Recognition of a BrnT family toxin by an antibody Fv

The starting design is an antibody Fv modelled against a BrnT family toxin from Actinomycetes, resting mainly on the toxin's strands.

Target sequence: MDETYRFDDESYRHLGAAGVGWQSALDVLHARPRLRQHLGGVLRVAAADRDGRWLTVALVEEGDDGYLVVSARDLSDAERATVRRLIGEGGSA

Starting design: VH: QVQLVQSGAEVKKPGASVKVSCKASGYTFTDYYIHWVRQAPGQGLEWVGNINPKSGDTFYAQKFRGRVTMTRDTSISTAYMELSRLRSDDTAVYYCARSRGPGSGSTLYLDPWGRGTLVTVSS VL: QAVLTQPPSVSGAPGQRVTISCTGSSSKESVFVGVHWYQQLPGTAPKLLIYENNKRPSGVPDRFSGSKSGTSASLAITGLQAEDEADYYCQSFEFSSDEWVFGGGTQLTVL

In silico complex, binder last:
Amino acid sequence: MDETYRFDDESYRHLGAAGVGWQSALDVLHARPRLRQHLGGVLRVAAADRDGRWLTVALVEEGDDGYLVVSARDLSDAERATVRRLIGEGGSA
Amino acid sequence: QVQLVQSGAEVKKPGASVKVSCKASGYTFTDYYIHWVRQAPGQGLEWVGNINPKSGDTFYAQKFRGRVTMTRDTSISTAYMELSRLRSDDTAVYYCARSRGPGSGSTLYLDPWGRGTLVTVSS
Amino acid sequence: QAVLTQPPSVSGAPGQRVTISCTGSSSKESVFVGVHWYQQLPGTAPKLLIYENNKRPSGVPDRFSGSKSGTSASLAITGLQAEDEADYYCQSFEFSSDEWVFGGGTQLTVL
């Protein structure tokens, strides 16, 4: 299954406000392992980028396995520990 | 011929509960969320919450948490909304509306809508 | 308190163009994703008019169009007709609360 990720002007604005570059967001989305959860109307993906920065990226589905990147942020220390435990225990998504 | 057919109007006293139904036809019920949206007389639209009919998972608007329960019966393709401890400002038309489920398209817009169920709360 | 603000009313003569704005007010980290528009004719349920900012469902005339720039969205109706007299609602998804949020509605009067 090949997911595609789209960024629009609002995506760049929200990422910029959070101090997250689009490449870091893509690193997280392509990371294996990663934590992938559908919650509410949102897909959330958590992993580290290439520099070891732990982020969560939030996306909404647009159909045809296409997703619009909405925002990203750093994980809190507690969130990071939880995600690392879940993906380290063989919980790849 | 996707349709959402809702139960009839209700008249309730303050403090009571009401349960409204929404029967779906013309599509695979479990592939789409059912949302509930209300509209007080002369007022705008207000989202109440939704249910994923496949899993039964629900999300409620913060305003209604603690008073609303959404359920479904997949064997008859029907969703339900129950609102408890009714007060006069709960008087509204309650609509059900559909959105796509995860993996089947965007979940963010509502199409189609039921015709609405008038719930009147008066002493 | 995520809010979508619409003008309470707009009016136009037959054949003219009207626009209805929808502006997100946001606290820190509030994020609205996509804008959708519904038409509510008197005494009827809302009907999807525009989705994902600018897409029309089958059966909606091309004189209805939508656009979005930044935190503001707009519904445009050209060639205004008497049957366009209705209430119009914008709607978005607010990301931080995971709630579907409607604007306050705009009453369109055809003069």

Binder residues are labelled HC (heavy chain) or LC (light chain) and numbered sequentially along each chain. All structures and binding outcomes are computational estimates, and none has been measured.

In CDR-H3, HC P102 lies against target H38, HC L108 meets target V60, and the HC G103 backbone hydrogen-bonds to target E61. In CDR-L1, LC V31 touches target H14, on a helix, and LC V33 covers target V60 and V70. CDR-L3 sets LC F93 against target V42 and LC F95 against target R44 and A58, while LC D98 forms a salt bridge with that arginine.

1. HC S106D + LC W100Y alters CDR3 residues that graze target E61 and G41, respectively. Benchmarked against the starting baseline, the mutant ranks lower for predicted binding. No reliable pose emerges. Aspartate may repel the nearby glutamate, but neither mutation is tested alone.

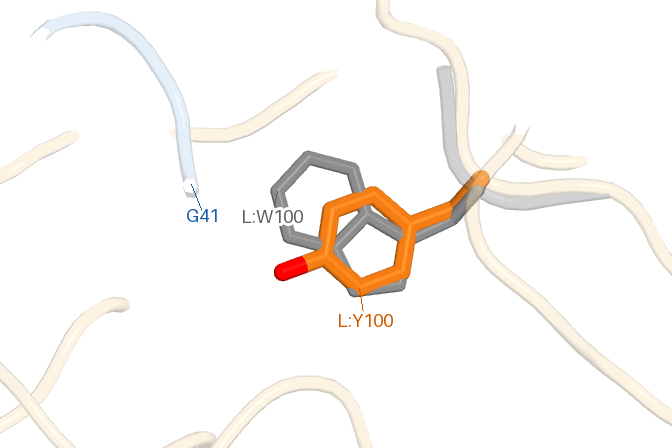
LC W100Y overlaid on the baseline pose near target G41, with the old side chain gray, the new orange and the target blue. Dashes in these pictures mark polar contacts in a single prediction; the discussion ignores those that don't recur across predictions.

2. HC D111R + LC V33I reverses a CDR-H3 charge lacking steady target contact and enlarges the valine on target V60 and V70. There is reason to expect weaker binding. The mutant cannot be placed confidently, so the cause remains open.

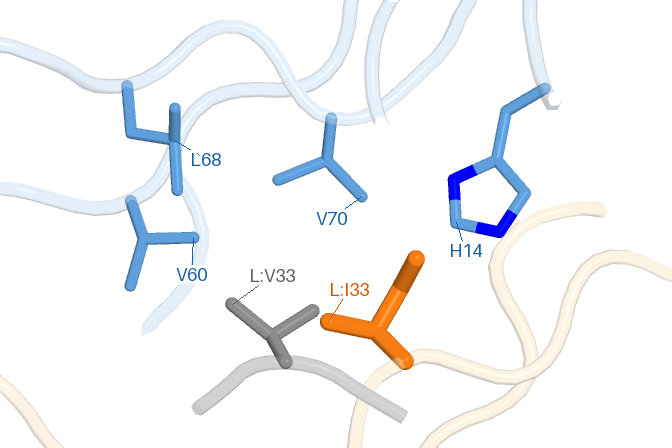
LC V33I with target H14, V60, L68 and V70.

3. HC G101Y + G103A + G105Y replaces three CDR-H3 glycines around target E61, the middle one hydrogen-bonded to it. The substitutions reduce predicted affinity. No dependable pose results; the loop may need glycine's flexibility or lack room for the added bulk.

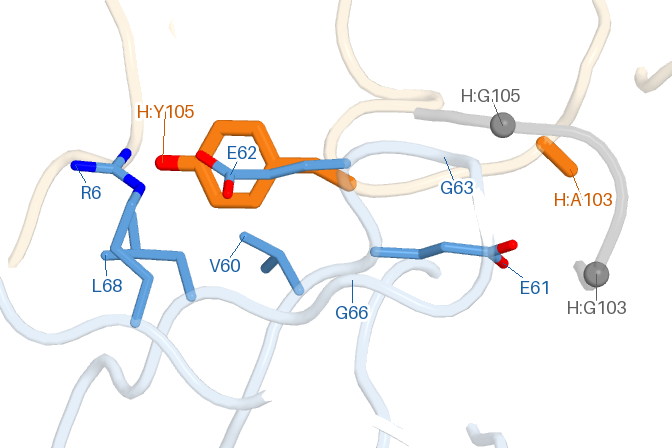
HC G105Y + G103A overlaid on the baseline pose near target V60, E61, E62 and G63.

4. HC L108W puts a large aromatic ring where leucine meets target V60. Computed affinity goes down. The pose is uncertain, but crowding is a plausible cause.

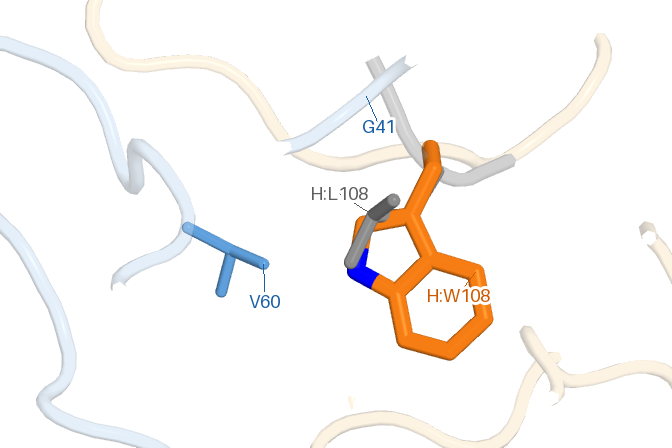
HC L108W overlaid on the baseline pose with target G41 and V60.

5. HC N50W + P102S + G105S changes a CDR-H2 residue without steady contact, the proline on target H38, and a glycine skimming target E61 and G63. Predicted affinity shows little departure from the baseline, which stands. Tryptophan covers target L39 and G40, and LC F95 gains target A72, but both serines touch only lightly and HC L108 leaves target V60. Gains and losses may cancel.

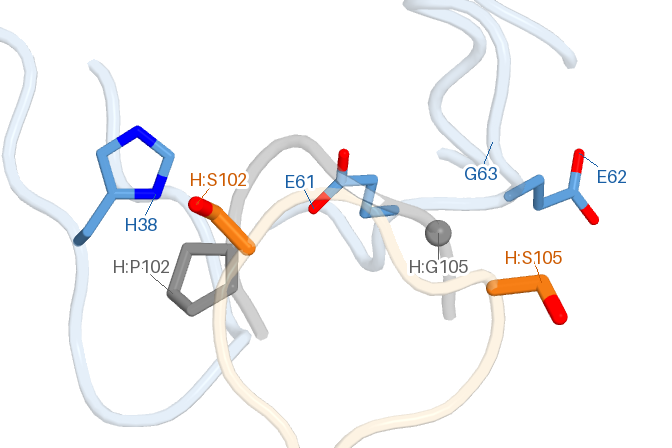
HC G105S + P102S with target H38, E61, E62 and G63.

6. HC T107V exchanges a hydroxyl for a methyl in a CDR-H3 residue brushing target G41. Against the baseline, the mutant ranks lower for predicted binding. It has no trustworthy pose. Since size hardly changes, the hydroxyl may help organize the loop.

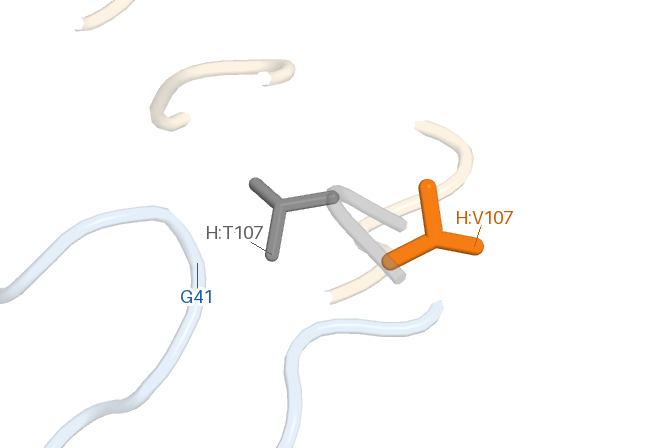
HC T107V with target G41.

7. HC P102S + LC V31I changes the residues on target H38 and H14, respectively. Binding is expected to strengthen, and this mutant becomes the baseline. Serine grazes target E61, while isoleucine keeps the histidine contact. HC Y33, S106 and L108 gain packing with target L39, E61 and G41, respectively, although LC V33 loses target V60. The loops may settle more favorably, but neither mutation can take sole credit.

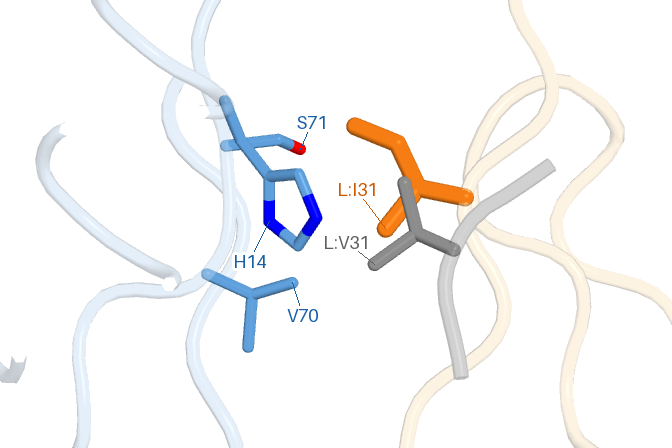
LC V31I with target H14, V70 and S71.

8. HC L108S shortens the leucine now lying against target G41 and V42. The substitution greatly enhances predicted affinity and is carried forward. Serine hydrogen-bonds to the backbone of target G40, HC N50 bonds to that of target L39, and HC G105 pairs backbone to backbone with target E61. HC Y33 gives up its bond to target G40, and HC S106 its packing on target E61. Glycines leave a loop's backbone accessible, so a small polar partner probably fits here better than leucine or tryptophan.

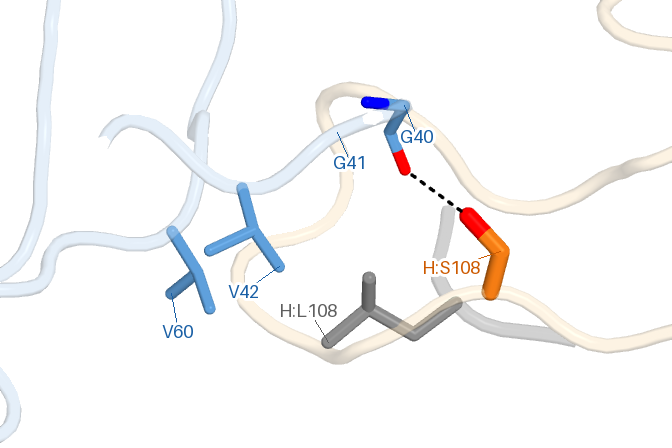
HC L108S with target G40, G41, V42 and V60.

9. LC E29N removes a CDR-L1 charge with no lasting target contact. Computed affinity is essentially flat, and the baseline stands. Asparagine also finds no partner, which probably explains the indifference.

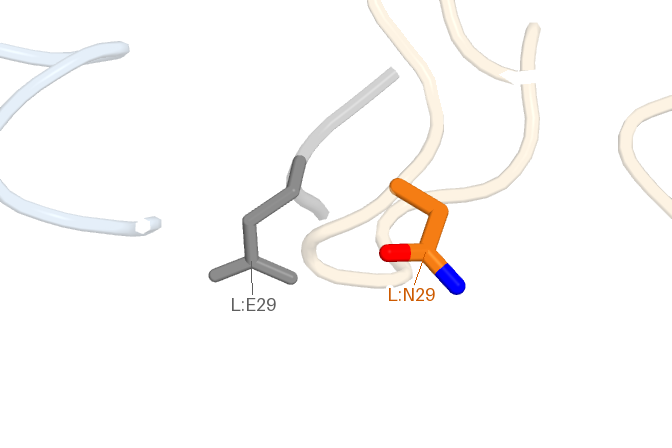
LC E29N, with the baseline overlaid on the mutant pose and no target residue close enough to draw.

10. HC G105S adds a side chain to the glycine whose backbone pairs with target E61. The prediction is a steep decline from the baseline. Serine loses that bond and makes no steady contact, suggesting that this pairing depends on a conformation easier for glycine.

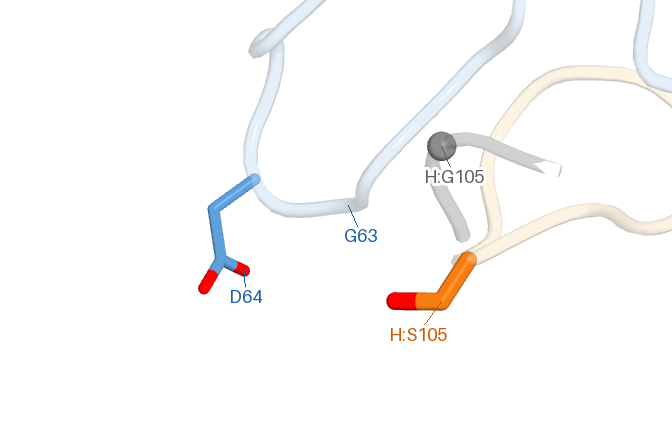
HC G105S near target G63 and D64, with the baseline overlaid on the mutant pose.

11. HC Y33I + LC D98Q replaces a CDR-H1 ring on target L39 and G40, and the aspartate that touches target L39 and pairs with target R44. Benchmarked against the baseline, the mutant ranks far lower for predicted binding. Isoleucine retains only target L39. Glutamine lies against target R44 and A58 and hydrogen-bonds to target T56. HC S108 gains a backbone pairing with target G40, but LC F95 loses its backbone bond to target R44. The missing salt bridge is a plausible cause, though the missing ring may contribute.

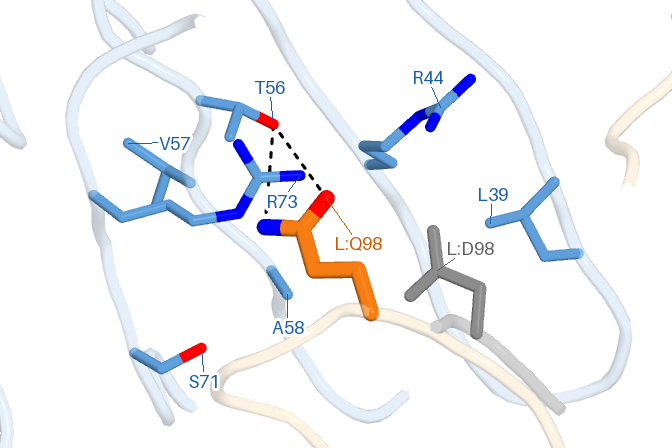
LC D98Q with target L39, R44, T56 and A58.

12. HC F59I swaps a CDR-H2 ring resting on target L39 for a branched side chain. There is reason to expect weaker binding. Isoleucine meets the same leucine, so the contacts do not explain the decline; a flat ring may simply cover it better.

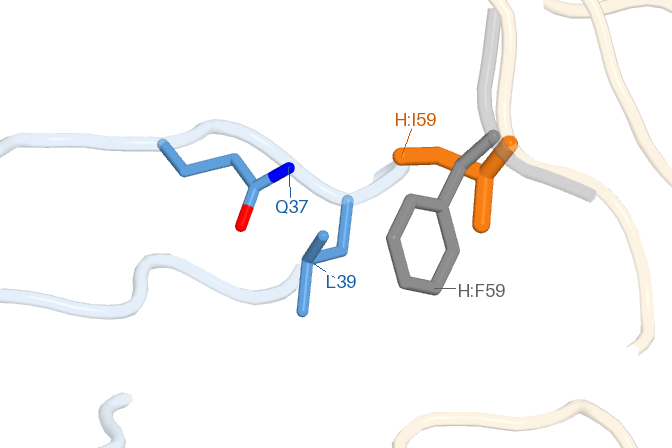
HC F59I with target Q37 and L39.

13. HC F59Y + HC S106Y + LC F32Y changes, respectively, the ring on target L39, a serine grazing target V60, and a CDR-L1 residue without steady contact. The substitutions enhance predicted affinity and join the baseline. Each tyrosine behaves much like its predecessor, while HC Y33 loses target L39. These contacts neither explain the gain nor single out a mutation.

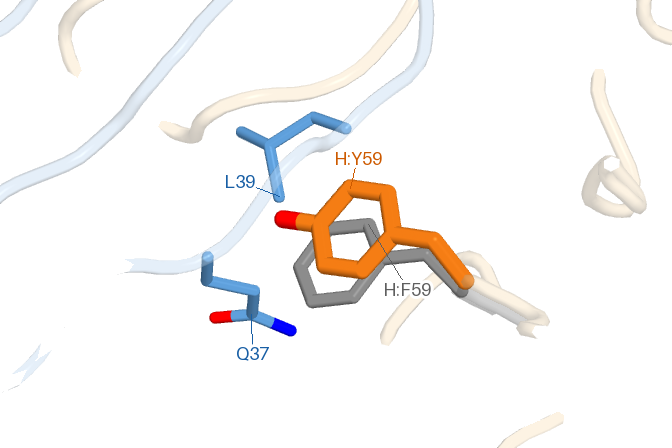
HC F59Y with target Q37 and L39.

14. HC G105S again replaces the glycine paired with target E61, now beside HC Y106. Computed affinity stays about level, and glycine is retained. The serine instead hydrogen-bonds to target R6 and E62. HC G103 takes over the backbone pairing with target E61 and HC S102 settles against that glutamate, while HC S108 loses its bond to target G40. This compensation may be why serine is tolerated here but costly in mutant 10.

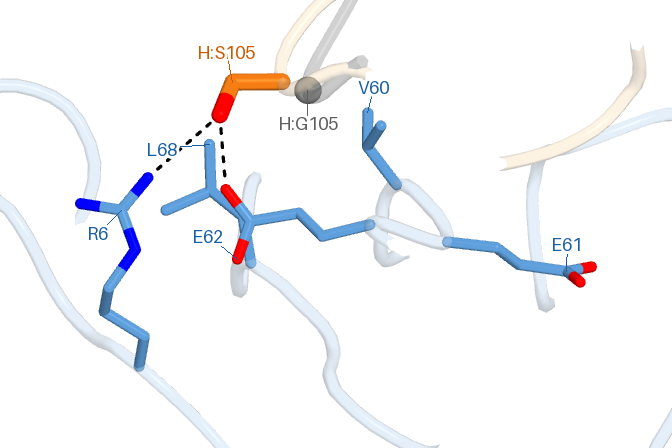
HC G105S with target R6, V60, E61, E62 and L68.

15. LC F95H replaces a phenylalanine that covers target V42, A58, V60 and V70 and makes a backbone hydrogen bond with target R44. The prediction is a large decline from the baseline. The pose shifts, placing histidine against target T56, A58, S71 and R73. LC D98 and W100 gain packing on target R44 and V42, respectively, but LC I31 leaves target H14. Histidine is probably too polar for the valine-rich patch.

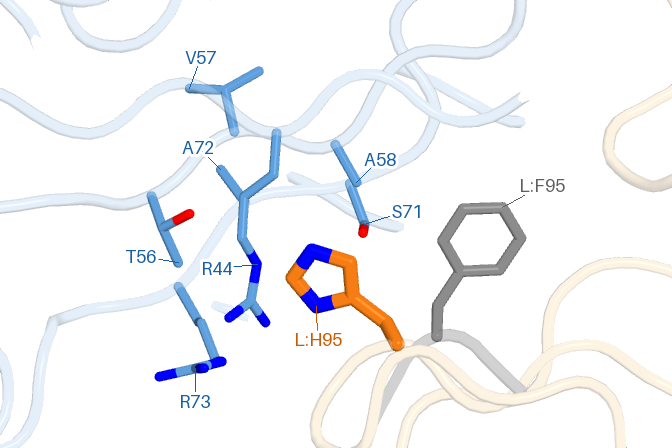
LC F95H with target R44, T56, A58, S71 and R73.

The best design is mutant 13, predicted to bind far better than the start. It carries HC F59Y + P102S + S106Y + L108S and LC V31I + F32Y.

Final design: VH: QVQLVQSGAEVKKPGASVKVSCKASGYTFTDYYIHWVRQAPGQGLEWVGNINPKSGDTYYAQKFRGRVTMTRDTSISTAYMELSRLRSDDTAVYYCARSRGSGSGYTSYLDPWGRGTLVTVSS VL: QAVLTQPPSVSGAPGQRVTISCTGSSSKESIYVGVHWYQQLPGTAPKLLIYENNKRPSGVPDRFSGSKSGTSASLAITGLQAEDEADYYCQSFEFSSDEWVFGGGTQLTVL

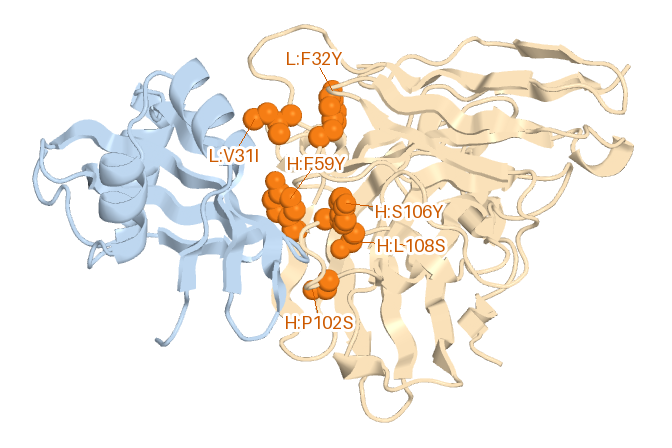
The final complex, with the target pale blue, the binder pale orange and side chains that differ from the start as orange spheres.

On the target's strands, the predictions favor hydrophobic cover: phenylalanine at LC 95, flanked by LC F93 on target V42 and LC V33 on target V70. Nearby, the preferred design pairs acidic LC D98 with target R44 and sets LC I31 against target H14. At the target's L39–G41 loop, the predictions favor a small hydrogen-bonding residue at HC 108 and an aromatic ring at HC 59, with HC N50 bonding to the backbone and HC Y33 and LC W100 packing alongside. Target E61 is met by HC S102 and the backbone of HC G105, where glycine is the safer choice.

The predictions disfavor bulk at HC 108, histidine at LC 95, isoleucine at HC 59 and valine at HC 107. They also argue against enlarging the CDR-H3 glycines together, or removing the HC Y33 ring along with the LC D98 charge.